# A nanobody against a DUF952 protein

The surface in front of us is a patchwork of loops and short helical stretches, rich in alanine, valine and proline, with a few charged residues. It belongs to a DUF952 domain-containing protein from Alphaproteobacteria, and a nanobody covers it with its three CDR loops and a little framework.

Here is the target: MTAVFKILSLDDWADARRAGVVAPAPIDVKDGCIHLSAEDQVLETARLHFAGRDDLVAVEFAAEDFGDALKWEASRGGALFPHLYAPLPASKAIRARRLSRRISGRYELGEVVS

And here is the starting nanobody: DVQLVESGGGLVQPGGSLRLSCAASGDTSNIKVNGWYRQAPGKQRELVATIIGGRFAAYADSVKGRFTISRDNAKNTVYLQMNSLRPEDTAVYYCNAKGVNDRDEIVNYWGQGTLVTVSS

The two are predicted to dock like this:
């Protein structure tokens, strides 16, 4: 199983569970795909794009659940990032973990919240 | 700017079918995320179906297996085929398209809505 993650606010994750689908972020809408992170990418993504937020969760999914709709594509820096060319069903979430911010401002994966 | 016009709503018996259409006009070339939402009296607007990139869709649990969203890019039209309709499907149905403005913020475009009534 290859883990991939979507970073969401707690409120957006609650909304996703209610609606059945994770709402796309602005970059997802712009590119026509859901941007996800690999396990070794998720904390840097939080640092670069969500800095200062204390209301975040990383929601874990199995890459294998998405078949050929999930593609690993080069992004800035040349690394491959998982892009899902389909809506992201909330029911496929394995778990959601709080992204806790240290005093330094760096993120770490925290408690399981669902 | 994008304008959306729904059609195809009406009164139907339980177990019946309707096909909703959402015709898009304006600056539609960059619209990659479409959906159908509904709002029953006294309830919040809820997602029914969404499609990204014109290929893959997701559905609310309450409509899976009964409803199908599709997109015809040549006609700039999104459809919702609704089969096996139930009284609980009674609502105003809104089509939605998502764009992004110059500040990288999501802009939701909404139609005016079309009423679907499922009643014996």

Every structure and every verdict on binding comes from a computer prediction, with nothing measured. Numbering runs sequentially along each chain, without an antibody scheme. All changes are in the nanobody, and we compare each mutant with the reference, the best design up to that point.

## Where CDR2 and CDR3 meet the target

We begin in CDR2 with F56→M and A57→M, and the mutant is predicted to bind more weakly. M56 keeps the phenylalanine's contacts with target A69 and A86 and adds Y85, while M57, like the alanine, only grazes target P87. Framework L47 loses target A19. A flexible chain may fit less well than a ring, but either change could be responsible.

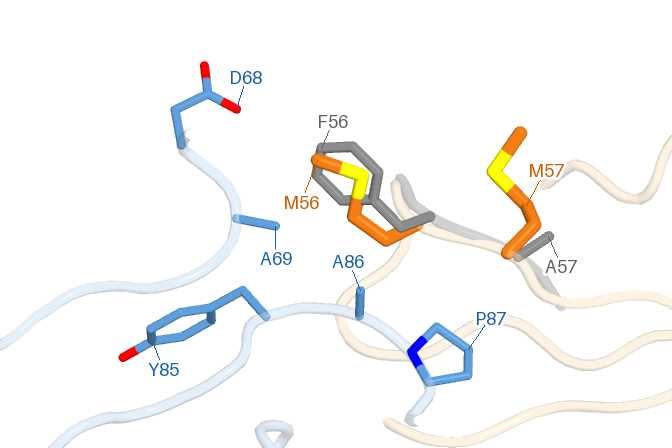
F56→M and A57→M near target D68, A69, Y85, A86 and P87, with old side chains gray, new ones orange and target residues blue. The close-ups each come from a single predicted structure, whose polar contacts are dashed; the text counts only contacts that most of the models share.

With K98→F, in CDR3, the mutant ranks far lower. The lysine lies against target P24 and V29, and with phenylalanine the complex cannot be modelled reliably. Those neighbors are nonpolar, but they may suit lysine's slender hydrocarbon stem better than a rigid ring.

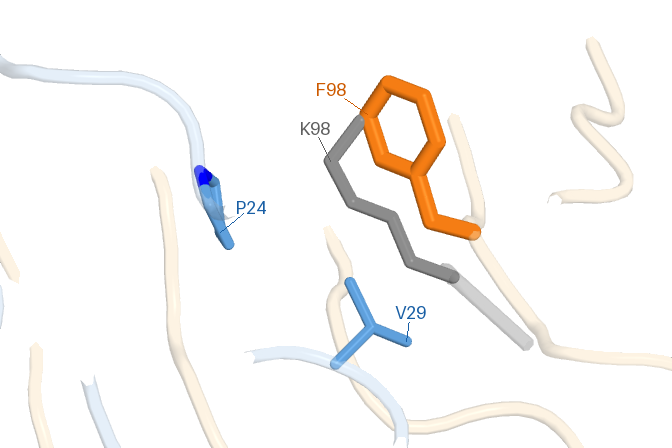
K98→F beside target P24 and V29.

Back in CDR2, A57→Y is predicted to bind much worse. The alanine only skims target P87, yet tyrosine leaves us without a dependable model. Perhaps there is too little room for it.

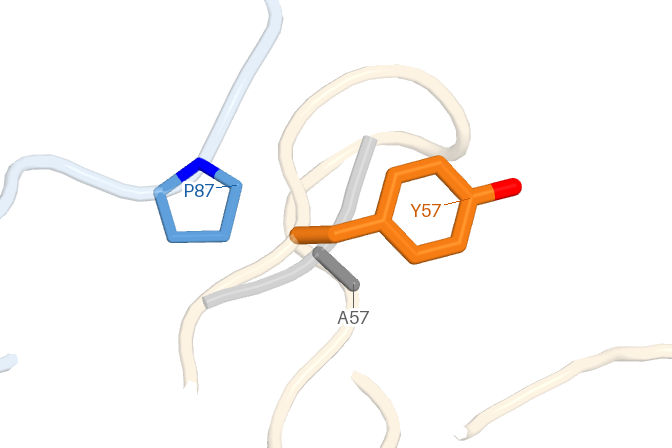
A57→Y near target P87, with the mutant laid onto the reference pose.

Combining K98→Y and D104→M in CDR3 gives a mutant that ranks far lower. It puts another ring at the position facing target P24 and V29, and removes the aspartate that forms a salt bridge with target K30. No convincing pose emerges, and we cannot apportion the loss.

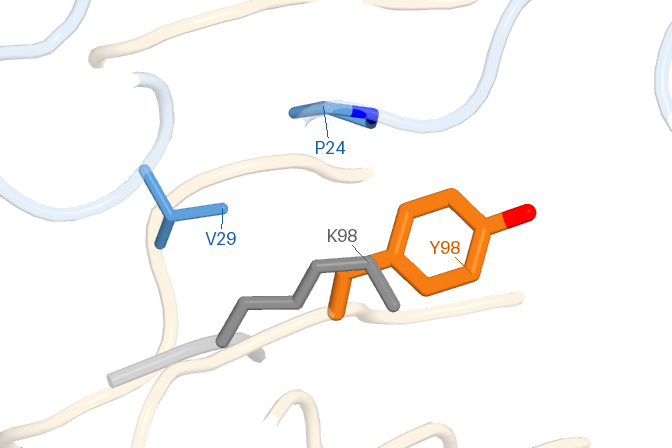
K98→Y beside target P24 and V29.

## CDR1 and its neighboring loops

Now take K32→G in CDR1, which is predicted to bind much more weakly. The nanobody's lysine hydrogen-bonds to the backbone of target K30 and rests against target G32, whereas glycine merely brushes target V29 and G32. Elsewhere, L47, F56 and K98 lose target A19, A69 and P24 respectively, though F56 gains Y85. This lysine seems to help seat the whole nanobody.

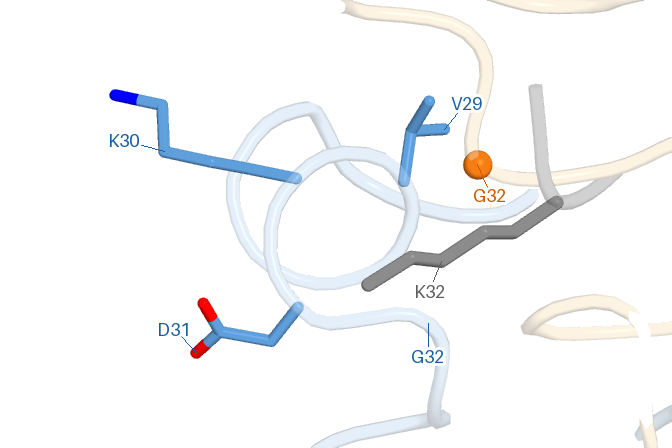
K32→G beside target V29, K30, D31 and G32.

The CDR2 pair I52→R and F56→L ranks far below the reference. I52 nestles among target G32, I34, A86 and P87, and F56 covers A69 and A86. The mutant has no trustworthy pose. A long, charged arginine looks ill suited to that nonpolar hollow, but losing the ring may also matter.

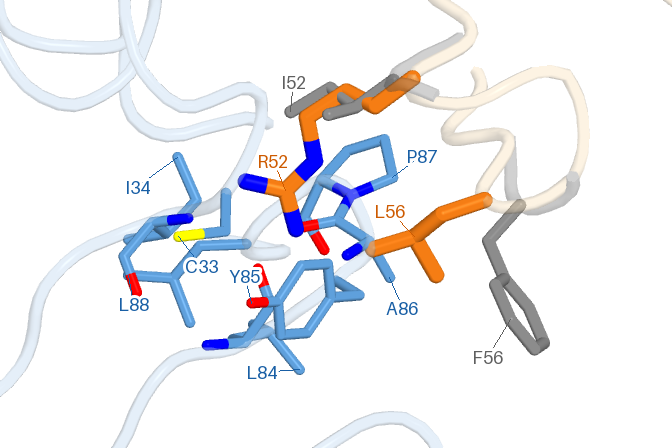
I52→R and F56→L near target I34, Y85, A86 and P87, with the mutant laid onto the reference pose.

With K32→R in CDR1 and V100→D in CDR3, we get a mutant predicted to bind far worse. The pose shifts. R32 gives up the lysine's backbone hydrogen bond and lands against target A69 and Y85, near the like charge of K71. D100 leaves the valine's site on target P26, V29 and K30 to form a salt bridge with K71. A new ion pair is evidently no guarantee of a better interface.

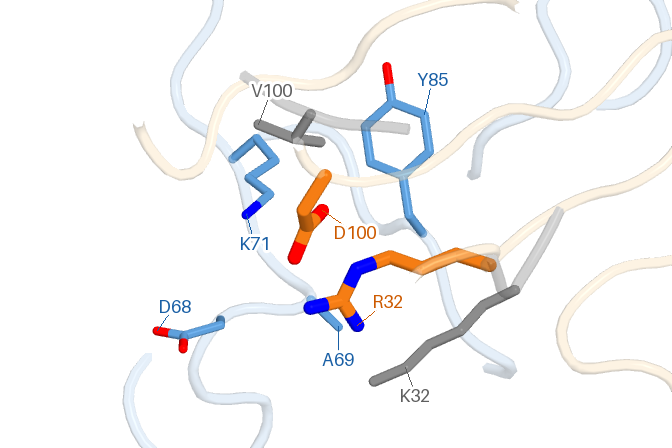
K32→R and V100→D near target D68, A69, K71 and Y85, with the old binder laid onto the new pose.

When A58→I in CDR2 accompanies V100→D, the mutant ranks much lower. Its placement is too uncertain for us to read contacts. Isoleucine may crowd target P87, where the alanine fits, and aspartate brings charge to a largely nonpolar site. Neither change is tested alone.

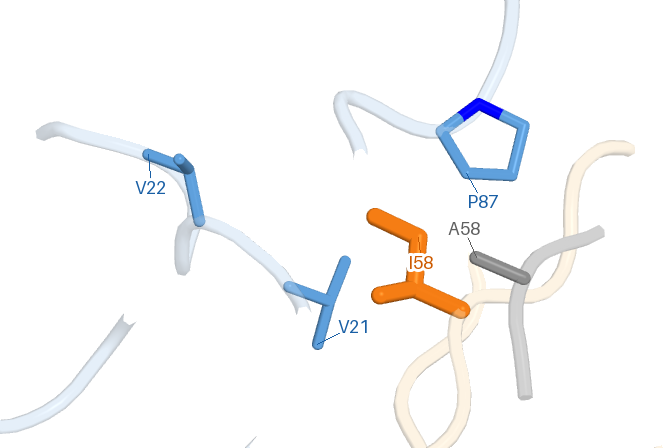
A58→I near target V21, V22 and P87.

## The nonpolar stretches of the interface

I52→L ranks about level with the reference, so we keep isoleucine. Leucine retains target G32, I34, A86 and P87 and also reaches C33 and Y85. The hollow appears to accept either shape of this hydrophobic side chain, and the extra contacts bring no clear benefit.

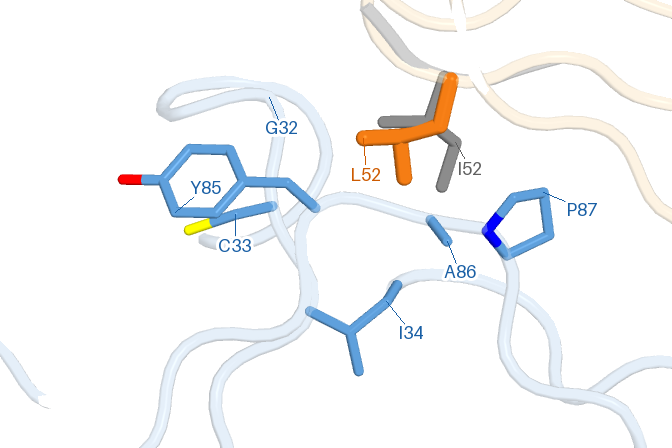
I52→L among target G32, C33, I34, Y85, A86 and P87.

Next come F56→L and, in CDR3, I106→V, together predicted to bind much more weakly. L56 touches target Y85 in place of A69 and A86. V106 holds target P26 and V29 but lets go of A25, and L47 loses target A19. Both side chains shrink, so thinner coverage at separate sites plausibly adds up.

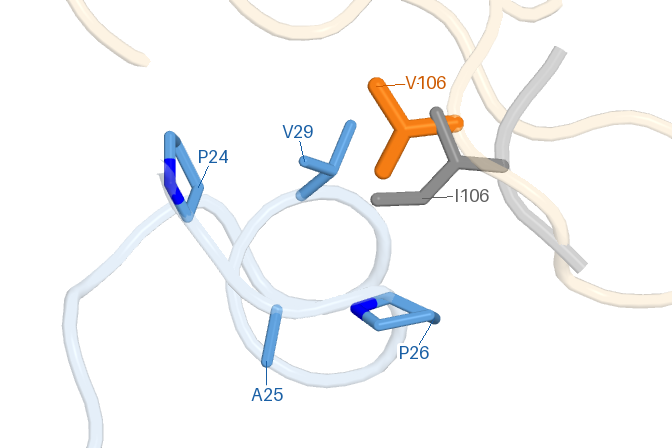
I106→V beside target P24, A25, P26 and V29.

The mutant carrying I52→G ranks far lower. Glycine has no side chain to lay against target G32, I34, A86 and P87, and the prediction finds no reliable arrangement. Set beside leucine, this suggests that the hollow needs filling.

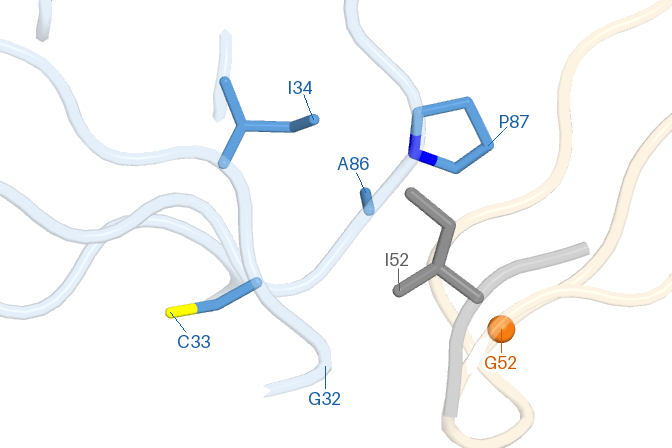
I52→G near target G32, C33, I34, A86 and P87, with the mutant laid onto the reference pose.

In CDR1, K32→G with V33→W is predicted to bind much worse. Where valine touches only target V29, tryptophan spreads over P24, D28, V29, C33 and I34 and hydrogen-bonds to the D28 backbone. But the lysine's hydrogen bond is gone, L47 loses target A19 and V21, and I52 loses target I34. Since K32→G is already costly alone, we can say only that tryptophan does not rescue it.

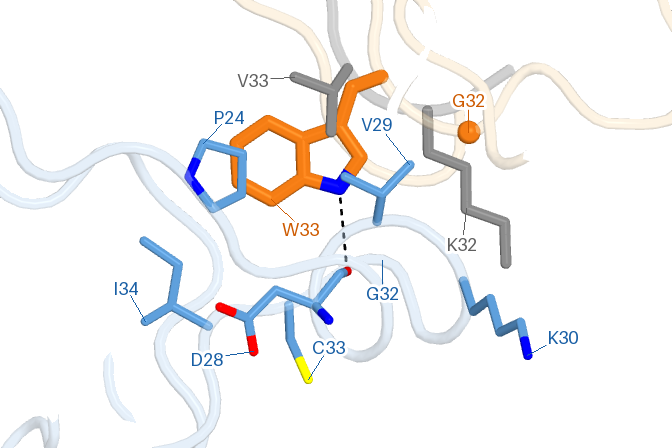
V33→W and K32→G near target P24, D28, V29, K30, G32 and I34.

## Around the rim and along CDR2

N30→G in CDR1 and F56→Y in CDR2 give a mutant predicted to bind more tightly, and it becomes the reference. Nanobody position 30 makes no lasting contact before or after. Y56 keeps the ring against target A69 and A86, and its hydroxyl can now hydrogen-bond to target D68. That bond is an appealing explanation, although the glycine may contribute through the shape of its loop.

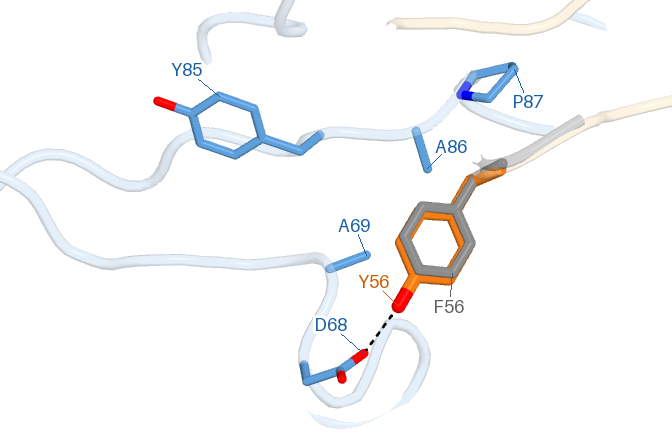
F56→Y beside target D68, A69, Y85, A86 and P87.

On that background, A57→G ranks higher, and we carry it forward too. Glycine grazes target P87 just as alanine does, so the contacts do not explain the gain. Given the methionine and tyrosine mutants here, CDR2 may prefer minimal bulk or a freer backbone at this position.

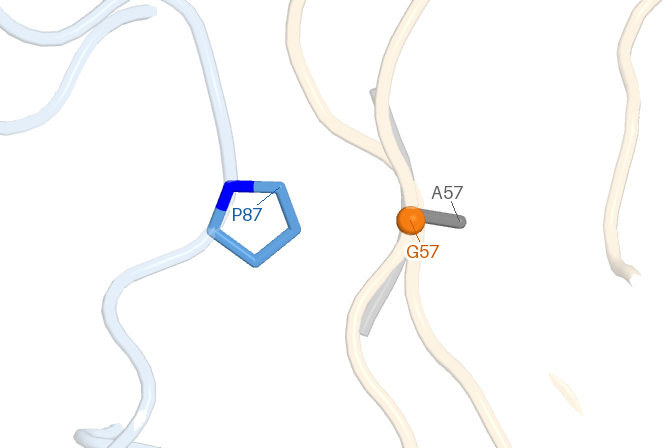
A57→G near target P87.

N108→D, in CDR3, is predicted to bind about as well as the reference and is not kept. Neither side chain stays in touch with the target, which probably explains why the added charge matters little.

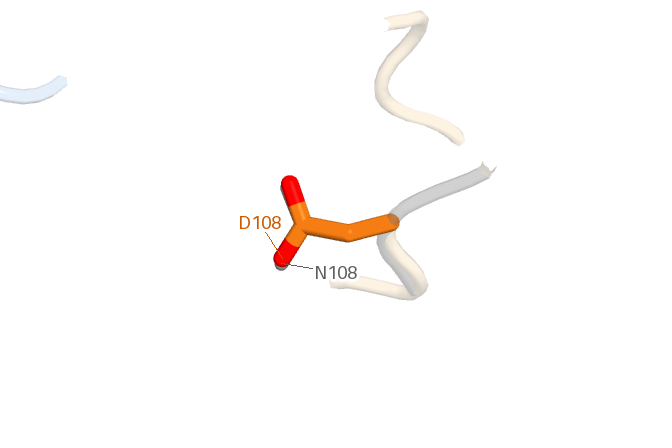
N108→D, with no target residue close enough to be drawn.

With R55→H in CDR2, the ranking is essentially unchanged, and arginine stays. Its salt bridge to target D68 gives way to histidine lying against D68 and A69 and hydrogen-bonding to the Y85 backbone. Y56 switches its hydrogen bond from target D68 to the backbone of target F66. Nanobody K32 loses its bond to target K30 but gains contact with V29. These gains and losses seem to cancel.

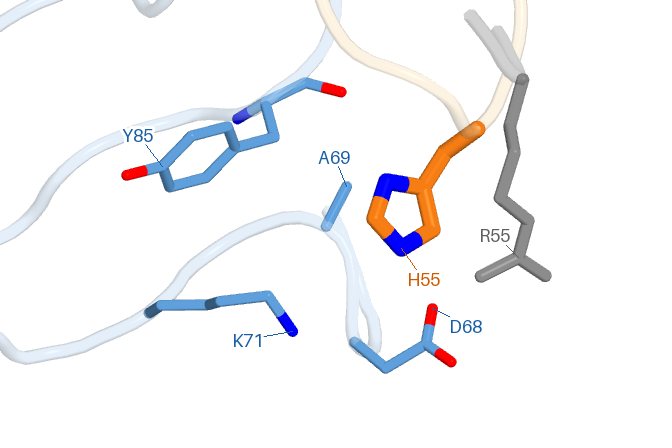
R55→H beside target D68, A69, K71 and Y85.

I52→D is predicted to bind far more weakly. The isoleucine's place among target G32, I34, A86 and P87 goes to a carboxylate, and no credible complex results. Burying charge without a partner is costly, and aspartate probably also fills the hollow poorly.

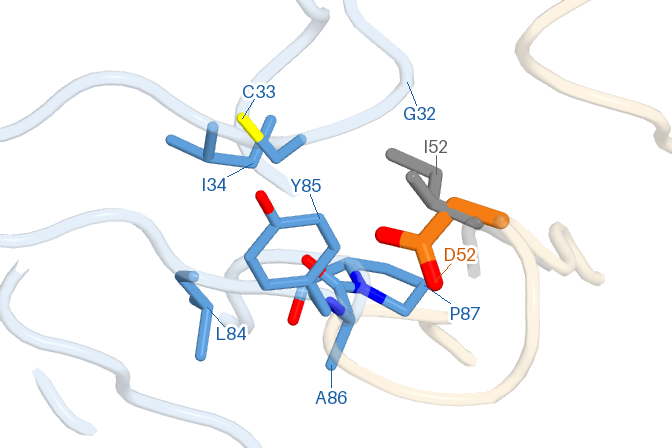
I52→D near target G32, I34, Y85, A86 and P87, with the mutant laid onto the reference pose.

## The interface as a whole

The best design carries N30→G, F56→Y and A57→G. It ranks far higher than the start, with a confidently modelled interface.

Its sequence is: DVQLVESGGGLVQPGGSLRLSCAASGDTSGIKVNGWYRQAPGKQRELVATIIGGRYGAYADSVKGRFTISRDNAKNTVYLQMNSLRPEDTAVYYCNAKGVNDRDEIVNYWGQGTLVTVSS

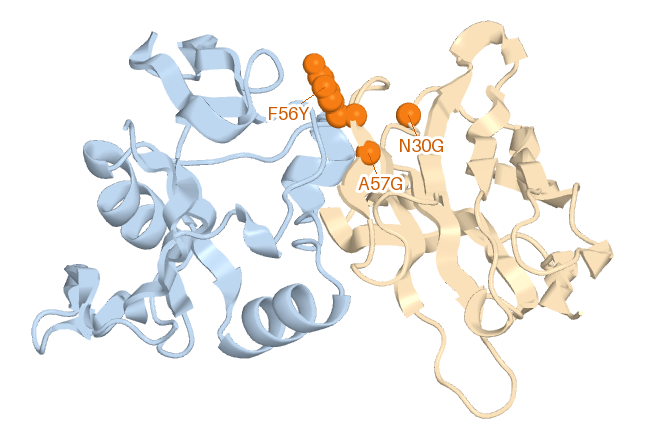
The whole final complex, with the target pale blue, the binder pale orange and side chains that differ from the start as orange spheres.

So what does this target want? The predictions favor isoleucine or leucine at nanobody position 52, filling the hollow by target I34, A86 and P87. They favor a ring at 56 over target A69 and A86, probably tyrosine for its reach to D68, and glycine at 57. Position 55 accepts arginine or histidine.

They also favor keeping the nanobody's lysines: K32 at the backbone of target K30, and K98 along target P24 and V29. The evidence is less direct for V100 and I106 around target V29 and for D104 opposite target K30, since these change only in pairs. Nanobody L47, T50 and A58 complete the modelled interface around target V21 and P87.

The predictions argue against charge or an empty space at 52, bulk at 57, aromatic rings at 98 and stripping the side chain from 32. Additional contacts are no reason in themselves to expect tighter binding, especially when they displace the ones that seat the nanobody.